Interviewer: What chemical problem does this site pose?

Designer: The target, a Retrotrans_gag domain-containing protein from Echinostoma caproni, offers helices and loops where hydrophobic side chains lie among charged and polar ones. A nanobody has to cover the former while satisfying the latter. Every structure and outcome here is a prediction, with no measured affinity behind it.

Interviewer: The target sequence is: MDHESSSVQLALFRHTIGPDALRVINGFTYSPDEDRTDWQVVMAKMERYCLGESNETFERYIFNQRKQQHGEPLNTFVLELKSLAGSCNFCACLEESLIRDRFVVGLRDSAMVKRLLKIPKLTLKQCIDICRSE

The starting nanobody, numbered sequentially along its chain, is: QVQLVESGGGLVQAGASLRLSCAASGSLFYFRYGYMGWYRQAPGKQRELVAAIYGASGGTNYADSVKGRFTISRDRAKNMVYLQMNSLKPEDTAVYYCNFKPYYLPEGDDSWGQGTQVTVSS

Predicted structure:
């Protein structure tokens, strides 16, 4: 078994497990740089699921802890927030405004935060554009 | 909780290449929810950032002195971070440290490796 290819090992595993476990595996989400046919990737996700790891509350907790790090480029901070939000299961109608709010709360430059908070109907695009003009 | 082990250092001639590796492990290591960096410290100098890679986006940041010569990359499935160092100069001689800073812990609770020596001779 250890000498089989990853795809063959995964196929054998899927064939031998029960329907409830198969439903769980089929429901896993994968990042663009994760290979869903890689046995090691699938097993790592199954272990986290069996341990009760990763949930909406945890993802939202991480999102709400995210602050701009010292030296972190503004564009990286925005992309980080967008990626984290994508795992939070936010309502599509609210997602951009929640990202905007986290961006403002997480900025290192408190003077910029005060400036942004004075703008009525502030958009995420405005946040980014104004911070870049600095 | 988070353990970082560097490897790949050594003695090379100027112009050569080296690839450093950092293996991350531990019950609280979640690469997506933090960022990893390579720092270096030459004798008598302060530790300085060389390169960073941010966990959620994969975005990178480099010190000006290494731009175009060094590349930071990662393997998320294996919890590995790499520093490819090309066109090495004697000025690159230092102990190189891997660092992980989680977003979910207070500032200053970084994890550090033990370091790996890189020596570049002329």
């Amino acid at each position: 078994m250890d000498h089989e290819s990853s795809s063959v090992q995964l196929a054998l595993f899927r064939h031998t497990i029960g329907p409830d476990a198969l439903r769980v595996i089929n429901g896993f989400t994968y990042s663009p740089d994760e290979d869903r046919t890689d046995w090691q990737v699938v097993m790592a996700k199954m272990e986290r699921y069996c341990l009760g790891e990763s949930n909406e509350t945890f993802e939202r907790y991480i999102f709400n802890q995210r602050k701009q790090q010292h030296g972190e480029p503004l564009n990286t901070f925005v992309l980080e927030l967008k990626s984290l939000a994508g795992s939070c299961n936010f309502c599509a109608c609210l997602e951009e405004s929640l990202i905007r709010d986290r961006f403002v709360v997480g900025l290192r430059d408190s003077a910029m935060v005060k400036r942004l908070l004075k703008i009525p109907k502030l958009t995420l695009k405005q946040c980014i554009d104004i911070c870049r003009s600095e | 909780q988070v353990q970082l082990v560097e490897s790949g250092g050594g003695l090379v001639q100027a112009g050569a290449s080296l690839r450093l590796s950092c293996a991350a492990s531990g019950s609280l290591f979640y690469f997506r929810y933090g960022y990893m960096g390579w720092y270096r410290q030459a004798p008598g100098k302060q530790r300085e950032l060389v390169a960073a890679i941010y966990g959620a986006s994969g975005g990178t940041n480099y010190a000006d002195s290494v731009k175009g010569r060094f590349t930071i990359s990662r393997d998320r499935a294996k919890n590995m971070v790499y520093l490819q160092m090309n066109s090495l100069k004697p000025e690159d001689t230092a102990v190189y440290y891997c660092n992980f800073k989680p977003y979910y812990l207070p500032e200053g609770d970084d994890s550090w490796g033990q370091g790996t020596q890189v020596t570049v001779s002329s």

Each mutation is in the nanobody and is judged against the incumbent, the best design so far. In CDR1, Tyr35 packs against the target's Gln69. Does Tyr35Phe weaken binding?

Designer: No, predicted binding looks unaffected, so the incumbent stays. Phenylalanine keeps that contact, suggesting the hydroxyl adds little.

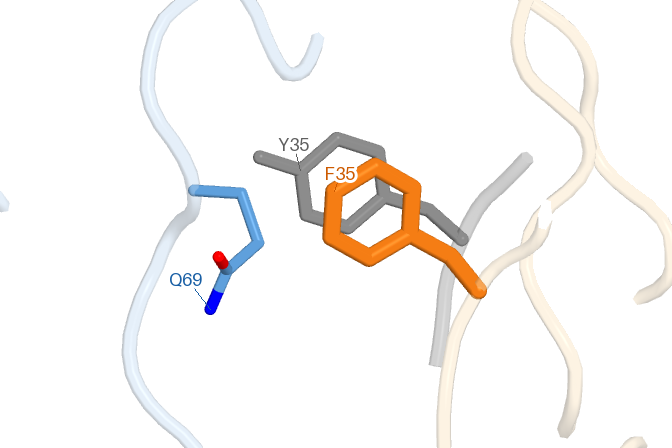
Tyr35Phe beside target Gln69, with the old side chain gray, the new one orange and the target blue. Here and below, any dashes link polar atoms that lie close in one sampled model; the text counts only contacts that most of the models share.

Interviewer: Ala56 in CDR2 rests on target Glu80 and Leu84, and its backbone hydrogen-bonds to Glu80 and Ser83. Tell me what Ala56Gly does to affinity.

Designer: Lowers it, by prediction, and no reliable binding arrangement emerges. Removing the methyl probably sacrifices packing and loosens the loop.

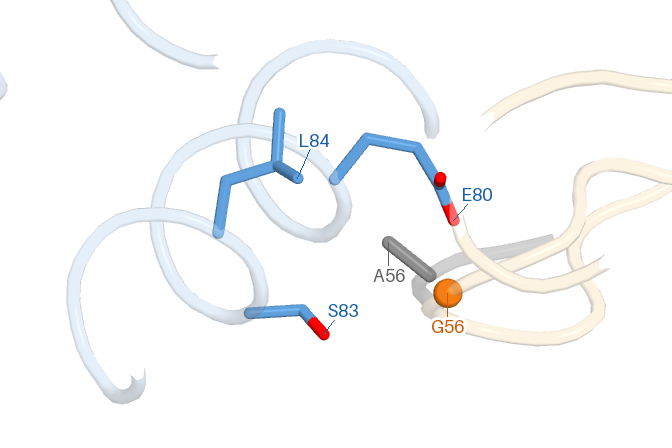
Ala56Gly with target Glu80, Ser83 and Leu84.

Interviewer: CDR1's Arg32 hydrogen-bonds to the target's Ser83 and Ser87. Is Arg32Asp likely to hurt the interaction?

Designer: Yes, it likely does. The nanobody shifts, and the aspartate only grazes target Leu84. It seems too short to replace arginine's bonds, and it reverses the charge.

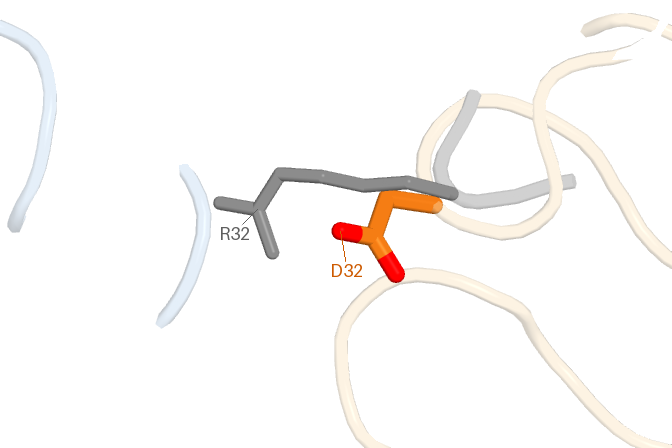
Arg32Asp, with the old binder overlaid on the new pose and no target residue close enough to draw.

Interviewer: Lys101 in CDR3 has no lasting contact with the target. What do you expect from Lys101Gln?

Designer: Probably stronger binding, and this variant becomes the incumbent. Glutamine just brushes target Gln69, which hardly explains the gain. Shedding an unpaired charge near the interface may help.

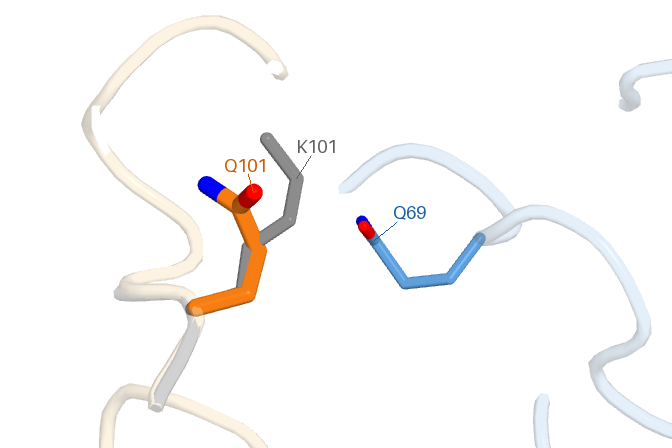
Lys101Gln near target Gln69.

Interviewer: CDR2's Gly59 lightly touches target Thr76. If Gly59Ala is the only difference from the incumbent, does binding remain the same?

Designer: Yes, about the same in the model, so we keep glycine. The methyl settles against Thr76, apparently adding too little to matter.

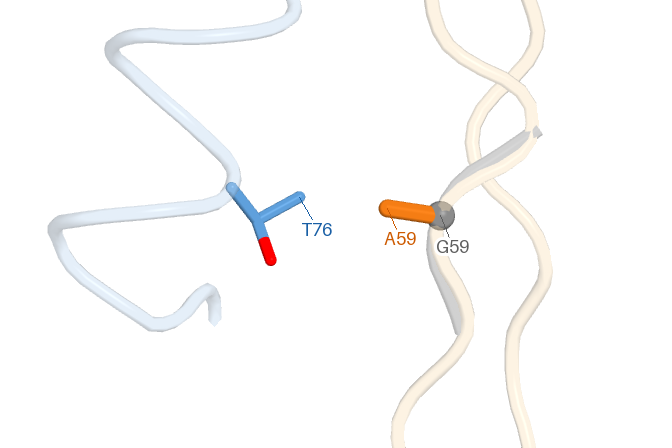
Gly59Ala next to target Thr76.

Interviewer: Tyr103 in CDR3 lies against target Arg66 and hydrogen-bonds to both Arg66 and Glu80. Rank Tyr103Gln against the incumbent.

Designer: The incumbent is predicted to bind far more strongly, and the variant finds no trustworthy placement. Glutamine can hydrogen-bond, but presumably lacks the ring's reach and broad packing surface.

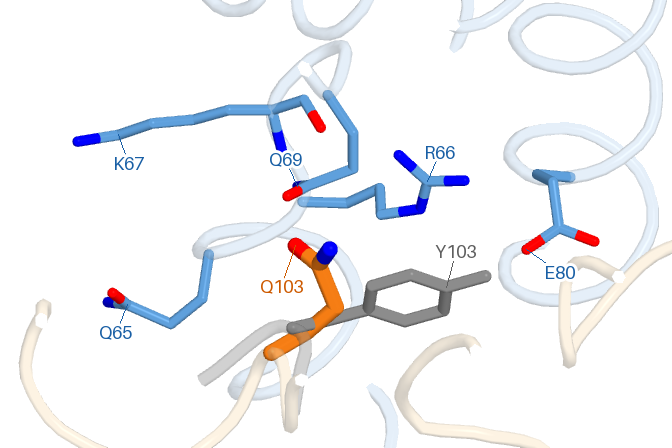
Tyr103Gln laid onto the earlier design's pose, with target residues including Arg66 and Glu80.

Interviewer: Back to Tyr35, which leans on target Gln69. Does Tyr35Thr weaken binding?

Designer: No, it strengthens predicted binding and joins Lys101Gln in the incumbent. Threonine hydrogen-bonds to Gln69, and the nanobody's Tyr103 gains packing with target Ile62. A short polar partner seems to suit that amide better than either aromatic ring.

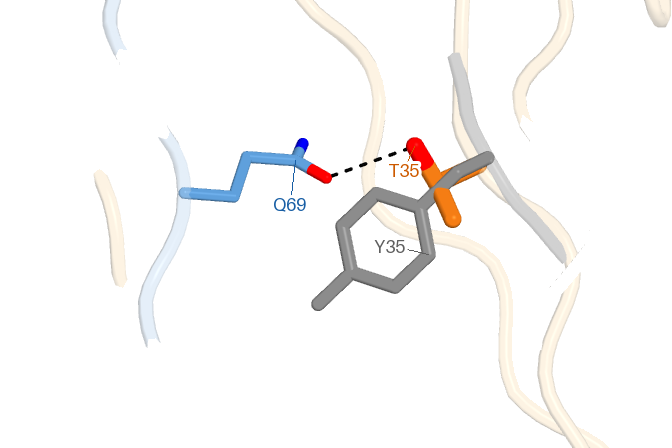
Tyr35Thr beside target Gln69.

Interviewer: Ser57 in CDR2 sits against target Leu79 and Glu80, bonding to Glu80 through backbone and side chain. What does Ser57His do to affinity?

Designer: Lowers it in the model. Histidine keeps those contacts, but the nanobody moves. Its Tyr54 meets target Gln69, while Thr35 loses its bond there, and Ala56 loses its Glu80 packing and Ser83 bond. The ring's bulk probably disturbs the fit.

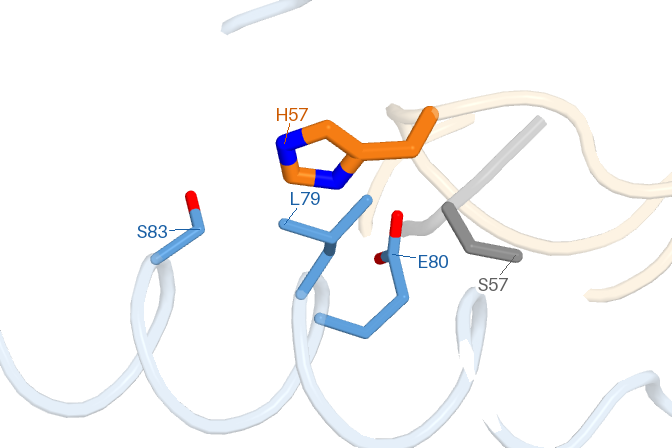
Ser57His with target Leu79, Glu80 and Ser83.

Interviewer: Ala56 packs against target Glu80 and Leu84, with backbone bonds to Glu80 and Ser83. Is Ala56Val likely to hurt?

Designer: Yes, the predicted loss is large. Valine retains only the backbone bond to Glu80. The nanobody shifts toward the target loop around His70 and Gly71, its Tyr54 and Ser57 stop packing on Glu80, and Thr35 loses its bond. With glycine also worse, this space appears sized for one methyl.

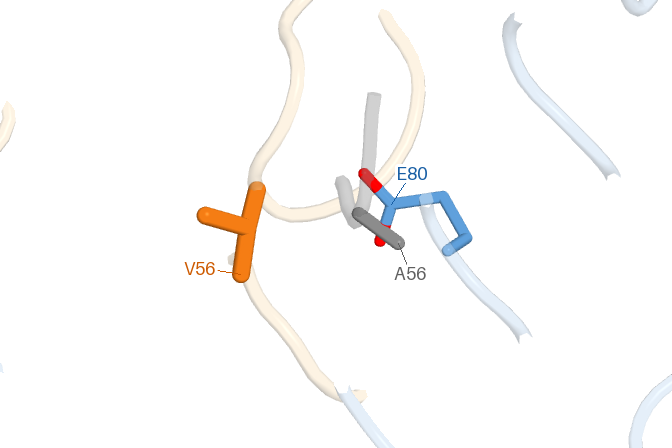
Ala56Val beside target Glu80.

Interviewer: Its neighbour Gly55 only skims target Glu80. What do you expect Gly55Asp to do, if anything?

Designer: Probably weaken binding greatly. Aspartate also makes little contact, while Ala56 loses target Ser83 and Leu84, and Thr35 loses Gln69. A side chain here may distort CDR2, and charge repulsion from Glu80 could add to that.

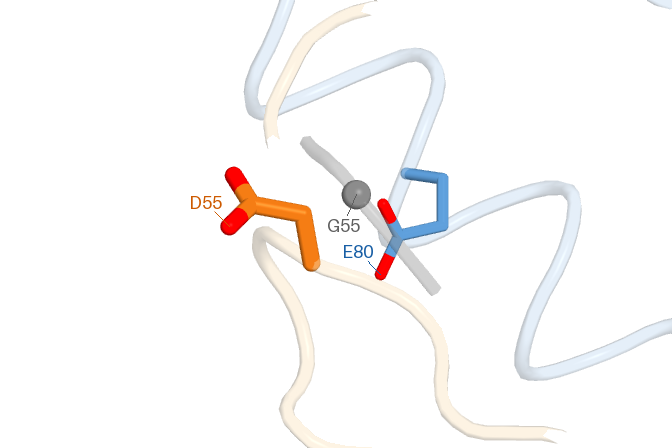
Gly55Asp near target Glu80.

Interviewer: Ser57 lies on target Leu79 and Glu80 and bonds to the latter. With Ser57Phe as the only difference, does binding remain the same?

Designer: No, it is predicted to decrease. Phenylalanine keeps the packing and backbone bond but cannot make the side-chain bond. Arg32 and Tyr54 gain packing with target Leu84 and Gln69 respectively, yet Thr35 again loses its bond. Since histidine bonds to Glu80 and still fares worse, size is the likelier shared problem.

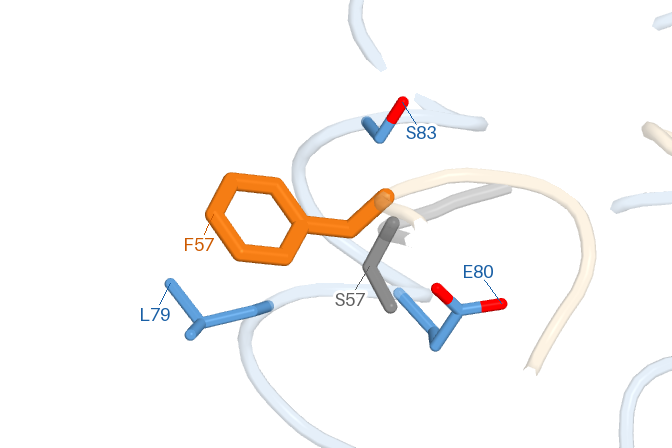
Ser57Phe with target Leu79, Glu80 and Ser83.

Interviewer: CDR2's Tyr54 covers target Glu72, Thr76 and Glu80. Which binds more strongly, Tyr54Trp or the incumbent?

Designer: Neither; they look equivalent in the prediction, so tyrosine stays. Tryptophan also reaches target Gly71 and Pro73 and hydrogen-bonds to Gln69. There seems to be room for it, though the contacts don't explain why nothing is gained.

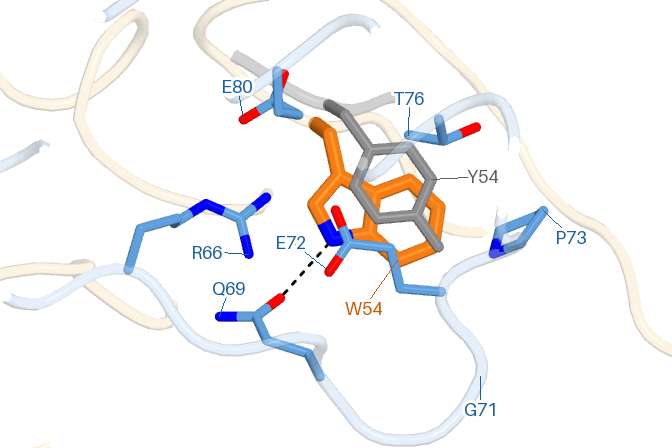
Tyr54Trp among target residues including Gln69, Glu72, Thr76 and Glu80.

Interviewer: Tyr104 in CDR3 packs against target Ile62. Does Tyr104Asp weaken binding?

Designer: No, predicted binding strengthens, and the incumbent takes this mutation too. Aspartate hydrogen-bonds to the target's Tyr61 and nestles against Tyr61, Ile62 and Gln65, while our Tyr103 reaches target Leu84. The shorter polar residue may let CDR3 seat more closely.

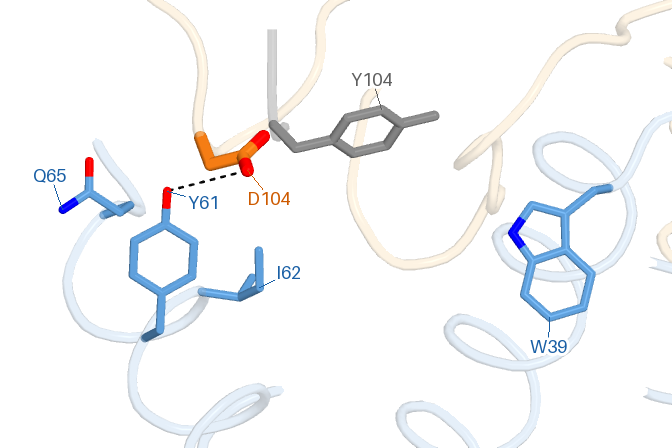
Tyr104Asp with target Trp39, Tyr61, Ile62 and Gln65.

Interviewer: Given those contacts of Asp104 with target Tyr61, Ile62 and Gln65, tell me what Asp104Gly does to affinity.

Designer: Lowers it, as modelled. Glycine makes a backbone bond to Tyr61, but the packing disappears, as does Tyr103's contact with Leu84. Aspartate's side chain therefore seems to contribute something beyond being small.

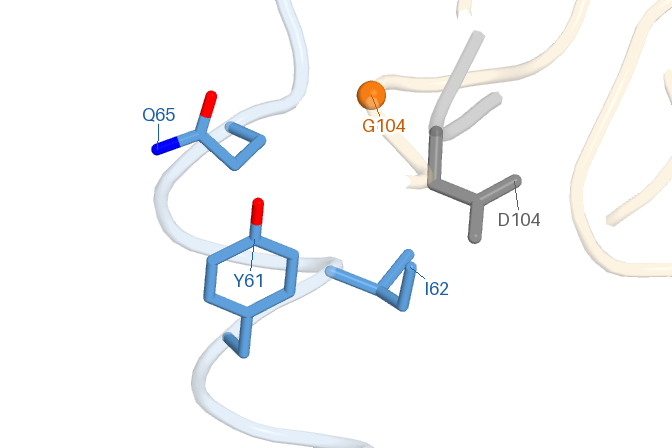
Asp104Gly with target Tyr61, Ile62 and Gln65.

Interviewer: Tyr103 now packs against target Ile62, Arg66 and Leu84 and bonds to Arg66 and Glu80. Is Tyr103Ser likely to hurt?

Designer: Yes, severely, according to the prediction. Serine only grazes target Ile62, Gln65 and Arg66. Our Tyr33 picks up target Leu84, but our Arg76 comes near the target's like-charged Arg48. As with glutamine, a polar group without the ring seems unable to span the two helices.

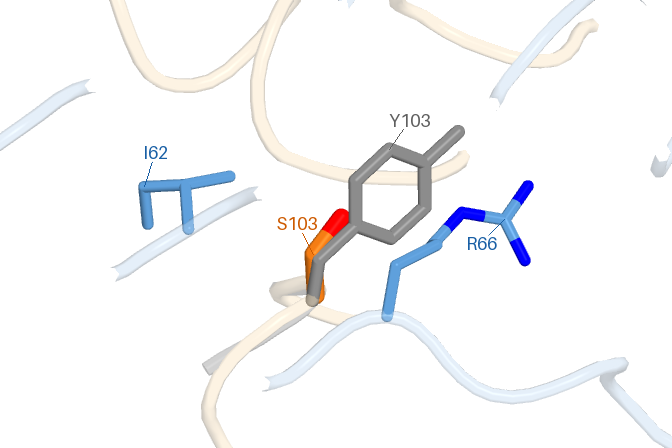
Tyr103Ser near target Ile62 and Arg66.

Interviewer: Gly55 makes just its faint contact with target Glu80. What do you expect from Gly55Asn?

Designer: Probably much weaker binding. Asparagine scarcely meets Glu80, and the nanobody shifts. Its Tyr30, Leu105 and Pro106 find target Phe58, Ile62 and Tyr61 respectively, but Arg32 loses its bonds to Ser83, and Asp104 its bond to Tyr61. Asparagine is neutral, so charge alone cannot explain both results here. The loop likely needs glycine's small size or backbone freedom.

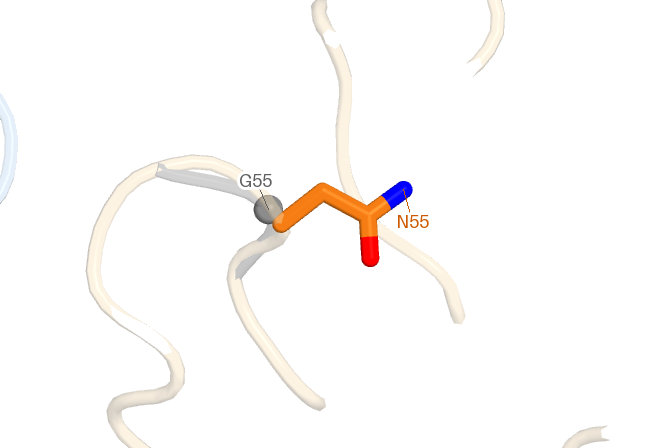
Gly55Asn, with the old binder overlaid on the new pose and no target residue close enough to draw.

Interviewer: Which design comes out best overall?

Designer: Tyr35Thr+Lys101Gln+Tyr104Asp, which is predicted to bind far better than the start, with a confidently modelled interface.

Its sequence is: QVQLVESGGGLVQAGASLRLSCAASGSLFYFRYGTMGWYRQAPGKQRELVAAIYGASGGTNYADSVKGRFTISRDRAKNMVYLQMNSLKPEDTAVYYCNFQPYDLPEGDDSWGQGTQVTVSS

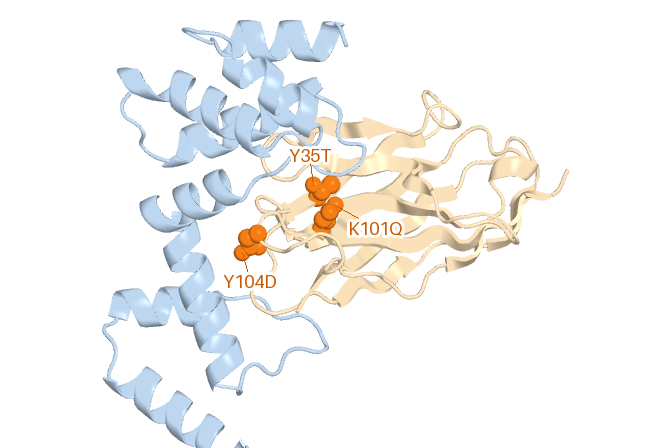
The final complex, with the target pale blue, the nanobody pale orange and the changed side chains as orange spheres.

Interviewer: So what does this target want from a binder?

Designer: The predictions favor tyrosine at nanobody position 103, packing across both helices and bonding to target Arg66 and Glu80. They favor a compact Gly55, Ala56 and Ser57 against the Glu80 helix, and Arg32 reaching the target's Ser83 and Ser87, with a salt bridge to Glu59 in the final model. Modest polar side chains do well at 35 and 101, facing target Gln69, and aspartate suits 104, facing target Tyr61.

Position 54 accepts tyrosine or tryptophan, and 59 glycine or alanine. The nanobody's Tyr33, Asn61 and Glu107 also make contacts, the last a salt bridge to target Arg108, but their importance is untested.

The predictions argue against adding bulk at 55 through 57, trimming 56 or 104 to glycine, putting aspartate at 32, or giving up the ring at 103.